# Substitutions in a nanobody against ribosomal protein bS20

The starting design is a 120-residue nanobody (VHH) modelled against a helical surface of small ribosomal subunit protein bS20 from the FCB group.

Target sequence: MPTHVSSAKRMRSDKKRRQRNRMVKSQVKSAEKKVRQAQSRDQALKDLATVTSLLDKAASKGVVHSRTADRKKSKLAKAVNVMKTESAEKPAAKKN

Starting design: QVQLQESGGGLVQPGGSLRLSCAASGSTDGIVYMGWYRQDPGKGRELVALITPRGRRSYAGSVKGRFTISRDNAKNTVYLEMSSLKPEDTAVYYCNAYRLDDFIDETEFWGQGTQVTVSS

Predicted structure:
Amino acid sequence: MPTHVSSAKRMRSDKKRRQRNRMVKSQVKSAEKKVRQAQSRDQALKDLATVTSLLDKAASKGVVHSRTADRKKSKLAKAVNVMKTESAEKPAAKKN
Amino acid sequence: QVQLQESGGGLVQPGGSLRLSCAASGSTDGIVYMGWYRQDPGKGRELVALITPRGRRSYAGSVKGRFTISRDNAKNTVYLEMSSLKPEDTAVYYCNAYRLDDFIDETEFWGQGTQVTVSS
Repeated sequence: MPTHVSSAKRMRSDKKRRQRNRMVKSQVKSAEKKVRQAQSRDQALKDLATVTSLLDKAASKGVVHSRTADRKKSKLAKAVNVMKTESAEKPAAKKN
Repeated sequence: QVQLQESGGGLVQPGGSLRLSCAASGSTDGIVYMGWYRQDPGKGRELVALITPRGRRSYAGSVKGRFTISRDNAKNTVYLEMSSLKPEDTAVYYCNAYRLDDFIDETEFWGQGTQVTVSS
């Protein structure tokens, strides 16, 4: 229970921070989906850069643990790399 | 908003090296990546490289291993070190920044371009 104006101000600040954190988590989730749904290499690289920056910011703000952010970034980077490798894995068929 | 100024282009022989610079000024808070694109006459812009504020780098397959993107956070400047240059690298190179303000408002910014010519 607040015992002074300072305590009430602190409680209002915590509510705004929690709302911001929910927004950040939602934005990260949407950005992850965009990476997985990208239709071209150029778009996938842009989406990967965006989600990487969002994850770094979320970790810096304490919205996600840094270890979780690092694992997500690595997983998404690998997903983009595998997609391009599969597209390029048939150059021998074109050689003929 | 965000102003991008490229420099460092020019004429170079095949196998040579160049370093492009892109200085960002203005409302640079909220930039989630910067990068380089290139454009041949009559074609669309092709992605070359991207870098995030924390230094994560991505490259087009055609330049991987030959080009390096980097940034100097103190100067708000991004660099493209180009080595083992080939005639097919000849293009206008554009600096690009993507800004996402409050995780909602999206804006892309472009420089005016710098010519790179690799003579055969």

Numbering is sequential along each chain, not an antibody scheme. All structures and outcomes here are computed predictions, not measurements.

In CDR1, V32 rests against target T50 and S53, with a backbone hydrogen bond to S53, and Y33 lies on target K46 and A49. Framework L47 meets target D42 and L45. In CDR2, L50 covers target L45 and K46, T52 meets target A49 and T52, R54 touches target D56, R56 touches target T52, and Y59 makes a backbone hydrogen bond to target R41. In CDR3, L100 reaches target L54 and F103 target Q27.

Every substitution is in the binder. Each mutant is built on and compared with the working design, the best one so far.

## L50→M

Binder L50 lies against target L45 and K46. Methionine is predicted to be very detrimental to binding relative to the working design. The mutant cannot be docked reliably. Since methionine is also hydrophobic, the site may depend on leucine's compact, branched shape.

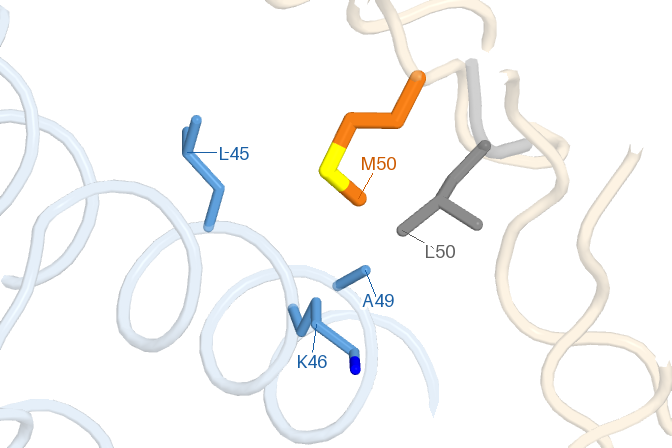
L50→M near target L45, K46 and A49, with the old side chain gray, the new one orange and target residues blue. Dashes in these pictures mark polar contacts in a single prediction; only those that persist from model to model count as bonds in the text.

## L50→R

The same leucine, over target L45 and K46, becomes arginine. This mutant loses heavily on predicted affinity and has no dependable pose. Again the shape changes, and a positive charge beside target K46 may add to the cost.

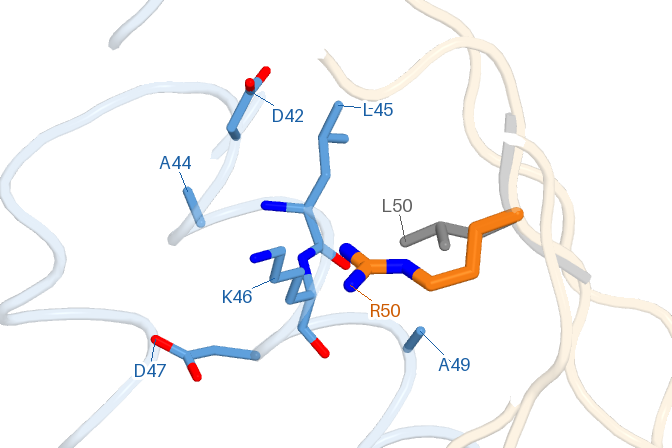
L50→R overlaid on the earlier pose, with target D42, L45, K46, D47 and A49.

## F103→E

Binder F103 leans on target Q27. The prediction for glutamate is an affinity gain, and the mutant becomes the working design. E103 holds no lasting target contact, so contacts do not explain the gain. An acidic residue may simply suit a target rich in lysine and arginine.

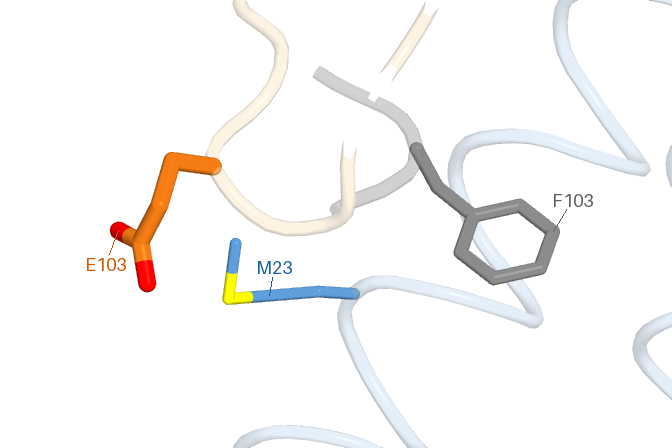
F103→E near target M23, with the earlier binder overlaid on the mutant's pose.

## Y33→F and Y98→I

Binder Y33 lies on target K46 and A49, while Y98 grazes target T50. Predicted binding strength is far lower than for the working design, and no trustworthy complex emerges. Both tyrosines lose a hydroxyl and Y98 also loses its ring, but the effects cannot be separated.

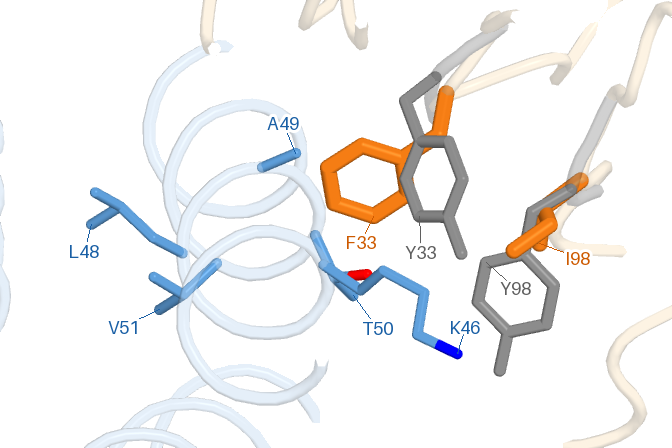
Y33→F and Y98→I overlaid on the earlier pose, with target K46, A49 and T50.

## R99→S

Binder R99, in CDR3, has no consistent contact with the target. Serine is predicted to impair binding severely, and the mutant's placement is uncertain. No lost contact accounts for this; an indirect effect on the loop's shape is possible.

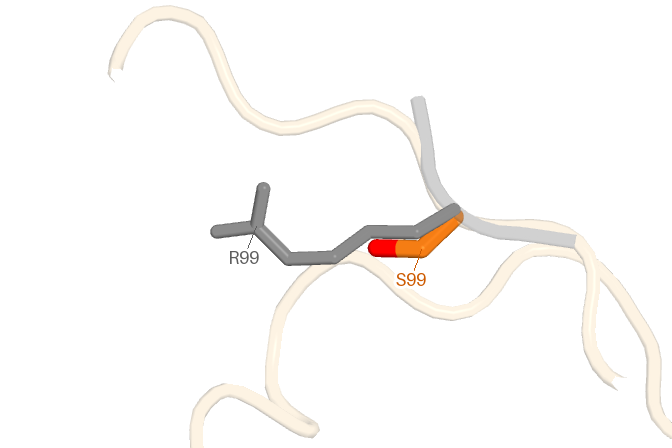
R99→S overlaid on the earlier pose, with no target residue near enough to draw.

## V32→T

Binder V32 touches target T50 and S53, and its backbone hydrogen-bonds to S53. The threonine mutant is expected to associate far less readily than the working design, and it finds no convincing pose. Threonine is nearly valine's shape, which suggests that a hydroxyl is a poor replacement for a methyl here.

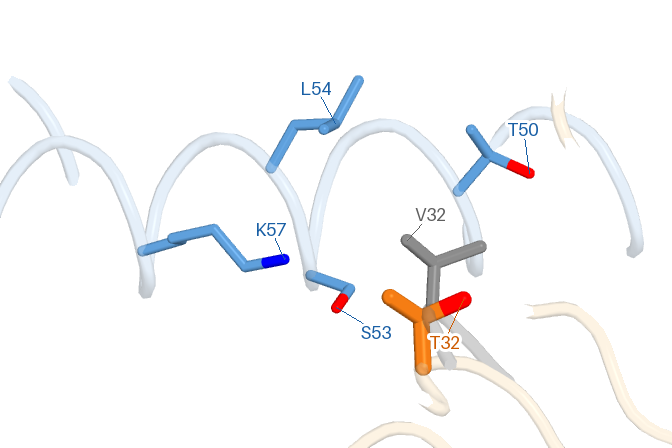
V32→T overlaid on the earlier pose, with target T50, S53, L54 and K57.

## V32→Q and R56→Y

Binder V32 sits on target T50 and S53, and R56 on target T52. The pair is predicted to be strongly detrimental to binding.

Yet Q32 keeps the old contacts, reaches target L54 and adds a hydrogen bond to target S53. Y56 meets target L48 and T52, and binder Y98 settles on target T50, although binder T52 leaves target T52. These contacts do not explain the loss, though partly burying a polar amide could cost more than its hydrogen bond returns.

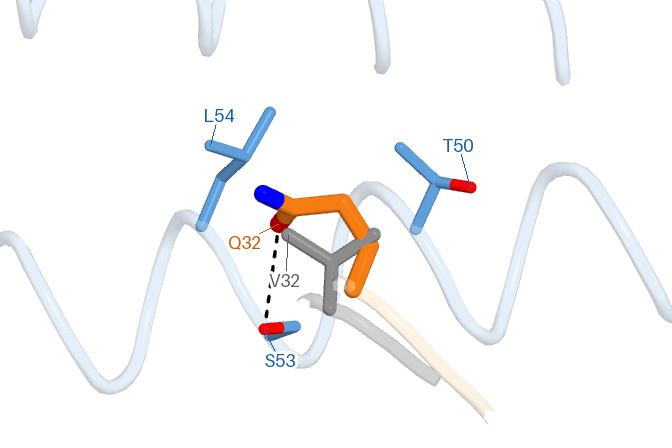
V32→Q with target T50, S53 and L54.

## V32→I and R56→E

Isoleucine enlarges the binder valine on target T50 and S53, and glutamate reverses the charge of the arginine on target T52. The mutant loses badly on computed affinity, with no reliable pose. Isoleucine may fit poorly, or E56 may be repelled by target D56; either could be responsible.

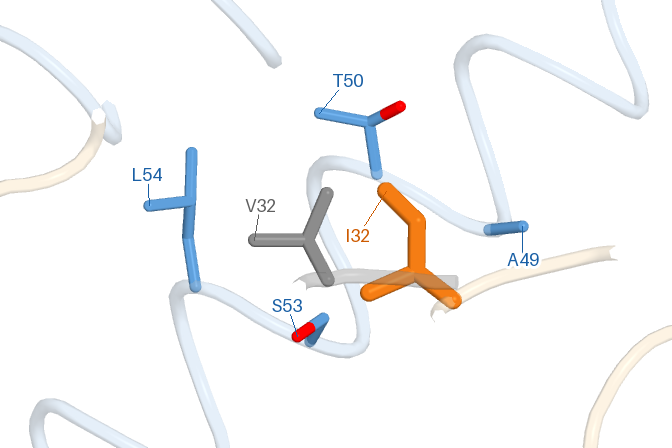
V32→I with target A49, T50, S53 and L54.

## V32→Y and R56→S

A large ring replaces the binder valine on target T50 and S53, and a short serine replaces the arginine on target T52. The prediction is a steep affinity loss, and the docking is uncertain. Crowding at 32 is plausible, but all three mutants lacking R56 fare badly, so its removal may matter too.

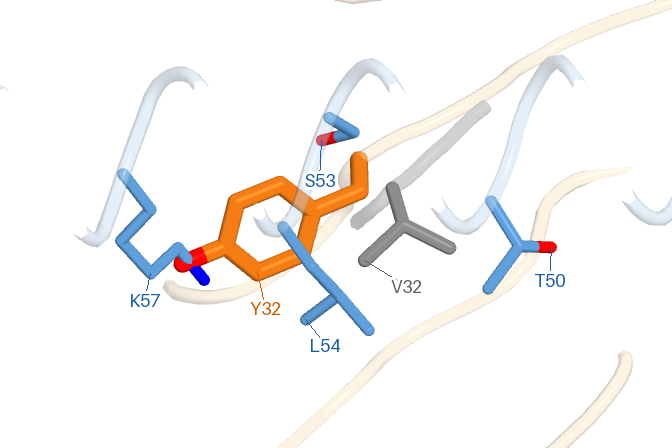
V32→Y overlaid on the earlier pose, with target T50, S53, L54 and K57.

## V32→L and S58→F

Binder V32 contacts target T50 and S53, while S58 only brushes target L45. Predicted binding strength is higher than for the working design, and both substitutions are carried forward.

L32 keeps the backbone hydrogen bond and packing with target S53, trading target T50 for L54. F58 spreads across target L45, L48, A49 and T52, and binder L50 shifts from target L45 to A49. Covering more of this largely nonpolar helix face is a likely reason, although neither substitution is tested alone.

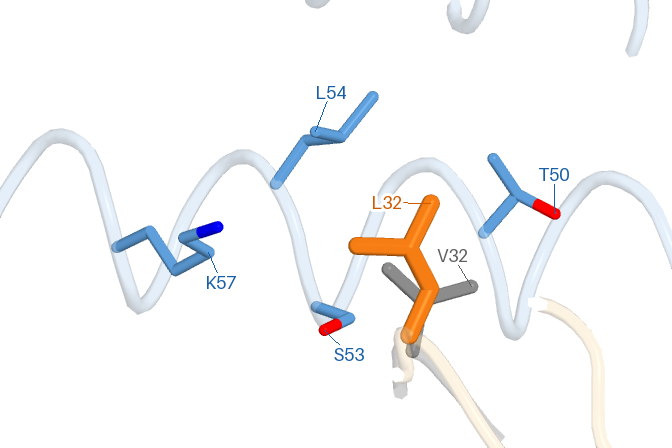
V32→L with target T50, S53, L54 and K57.

## L100→M and I104→G

In the working design, binder L100 only skims target Q27 and L54, and I104 skims target M23 and Q27. The pair is predicted to improve binding, and this mutant becomes the working design.

M100 sits firmly on target L54, while G104 stays at the fringe of target Q27. Flexible methionine may reach the leucine more easily, and glycine may let the loop relax; the credit cannot be divided.

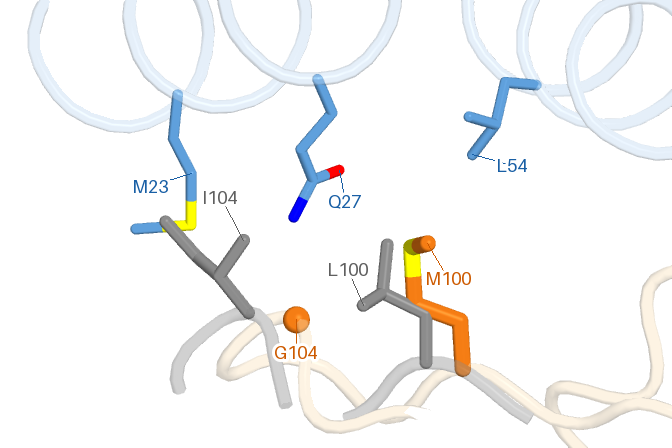
L100→M and I104→G with target M23, Q27 and L54.

## G30→D and Y33→N

Binder G30 lightly touches target K57, and Y33 now covers target K46, A49 and T50. The mutant is expected to associate about as readily as the working design, which stays unchanged.

D30 makes no stable contact. N33 touches target A49 and hydrogen-bonds to its backbone and to target S53. Binder R54 gains a salt bridge with target D56 but nears the like charge of target K73, and binder D102 pairs with target K57. Meanwhile, binder L32 loses its hydrogen bond to target S53 and its contact with L54, and binder E106 loses a salt bridge with target K34. Gains and losses seem to cancel.

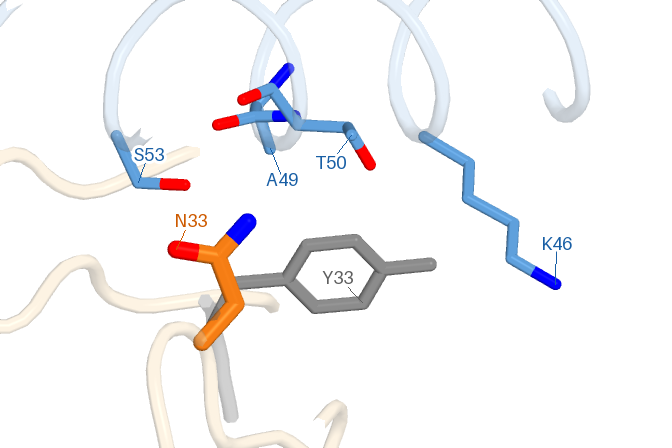
Y33→N with target K46, A49, T50 and S53.

## P53→R and M100→I

Binder P53 grazes target S53, and M100 rests on target L54. The pair is expected to be detrimental to binding.

R53 finds no regular partner, and I100 gives up target L54 for a faint touch on T50. Binder Y33 loses target K46, and binder T52 loses target T52. Isoleucine's shorter reach may be the cause, or removing proline may loosen CDR2.

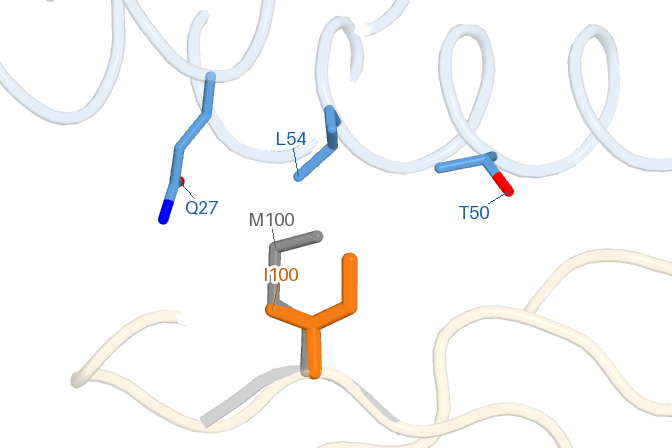
M100→I with target Q27, T50 and L54.

## Y59→Q

Binder Y59 by now has only a glancing contact with target L45. The glutamine mutant ties on predicted affinity and is not kept. Q59 just brushes target R41 and L45, consistent with a peripheral position.

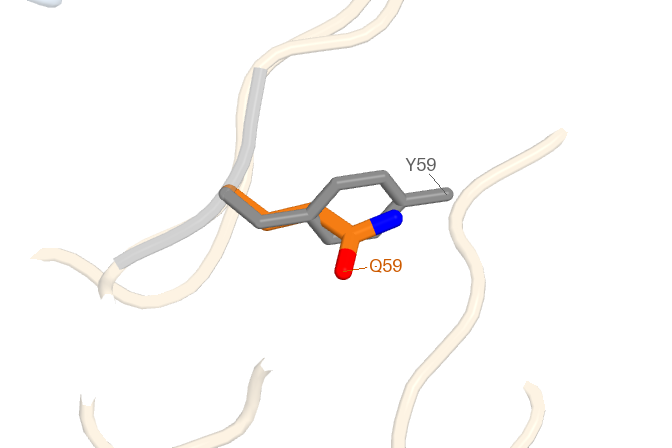
Y59→Q, with no target residue near enough to draw.

## L50→W and G104→L

Binder L50 lies on target K46 and A49, and G104 skims target Q27. The prediction is a large affinity loss, with no credible pose. Tryptophan could overfill a site that already rejects methionine and arginine, though leucine at 104 may also constrain CDR3.

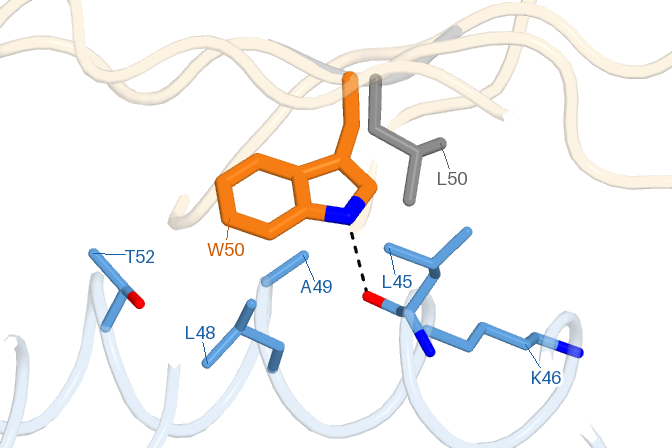
L50→W with target L45, K46, L48, A49 and T52.

## R99→W

Binder R99 still has no persistent target contact. With tryptophan, predicted binding strength is about level with the working design, so arginine stays. W99 has no steady contact either, though binder D29 gains a backbone hydrogen bond to target K57. Given the serine result, this position may need bulk more than charge, but the two mutants have different backgrounds.

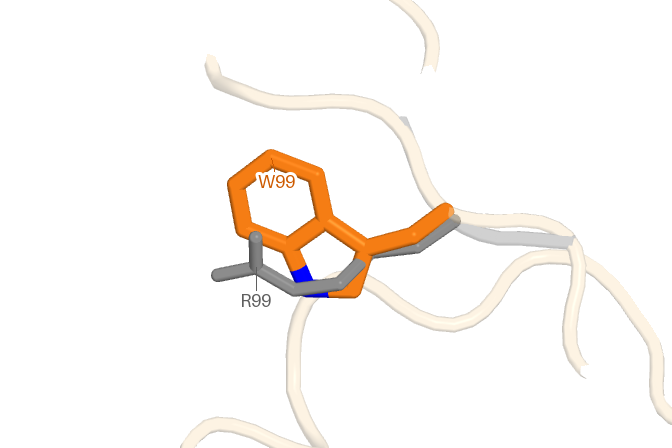
R99→W, with no target residue near enough to draw.

## L50→T and F58→Q

Binder L50 contacts target K46 and A49, and F58 covers target L48, A49 and T52. The pair is predicted to impair binding severely.

Binder T50 scarcely reaches target A49, Q58 only grazes target L45 and L48, and binder L47 loses target D42. Two smaller, polar side chains appear to strip the hydrophobic cover from the helix, though their shares are unknown.

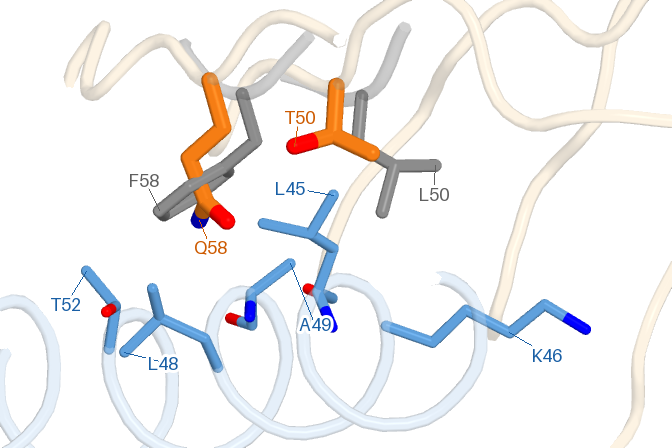
L50→T and F58→Q with target L45, K46, L48, A49 and T52.

## R57→A

Binder R57 makes no sustained contact with the target. The alanine mutant is expected to associate about as readily as the working design and is not adopted. A57 also stays clear, suggesting that this side chain contributes little.

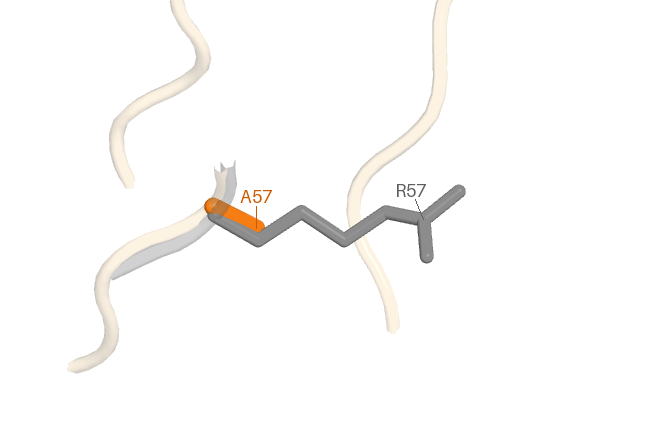
R57→A, with no target residue near enough to draw.

## Y59→P

Binder Y59 lightly touches target L45. Proline is predicted to be neutral for binding, so tyrosine remains. P59 keeps that light touch, binder R54 gains a salt bridge with target D56, and binder Y33 loses target T50. As with glutamine, the ring seems dispensable.

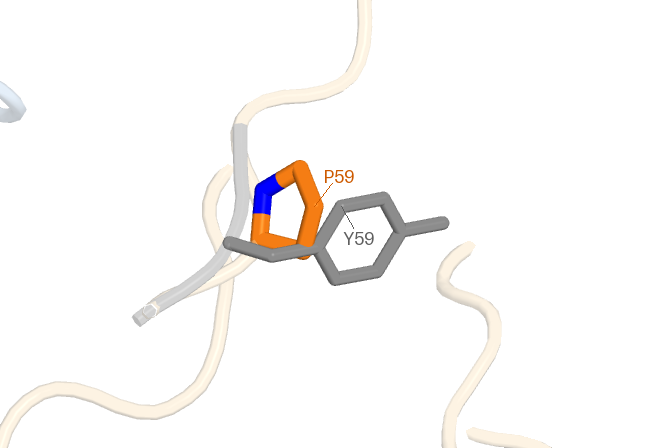
Y59→P, with no target residue near enough to draw.

## The final design and what bS20 favors

The best design carries V32→L, S58→F, L100→M, F103→E and I104→G. It is predicted to bind far better than the starting design, with a confidently modelled interface.

Final design: QVQLQESGGGLVQPGGSLRLSCAASGSTDGILYMGWYRQDPGKGRELVALITPRGRRFYAGSVKGRFTISRDNAKNTVYLEMSSLKPEDTAVYYCNAYRMDDEGDETEFWGQGTQVTVSS

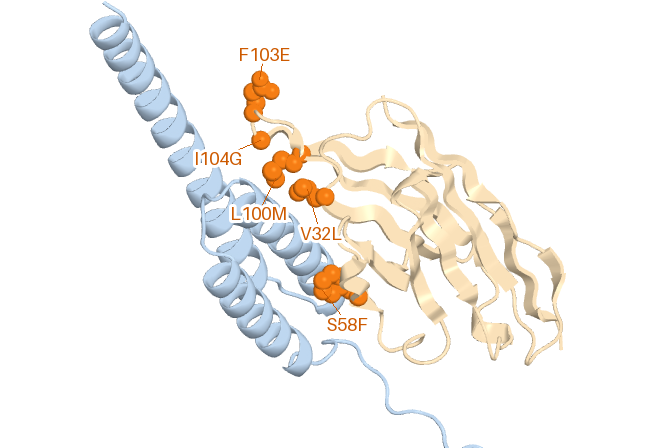
The final complex, with the target pale blue, the binder pale orange and side chains that differ from the start as orange spheres.

The predictions favor hydrophobic cover along the target helix from L45 to L54. Binder position 50 prefers leucine, on target K46 and A49, beside a phenylalanine at 58 spanning target L48, A49 and T52. Leucine at 32 and methionine at 100 converge on target L54, with the backbone of 32 hydrogen-bonded to target S53. The support for L32, F58 and M100 comes from paired substitutions.

Around that core, binder Y33 and Y98 meet target T50, L47 meets target D42 and L45, and T52 and R56 meet target T52. Binder R54 lies against target D56, and E106 forms a salt bridge with target K34. Glutamate is favored over phenylalanine at binder 103 despite making no steady contact, while binder 57 and 59 tolerate the changes tried.

The predictions argue against replacing binder L50, even with methionine, against polar residues at 32, and against shrinking 99 to serine. Replacing R56, or both tyrosines at 33 and 98, also looks risky, though those substitutions are never isolated. Extra hydrogen bonds and salt bridges bring no predicted gain in the mutants that add them, and the models appear to reward well-fitted nonpolar side chains more.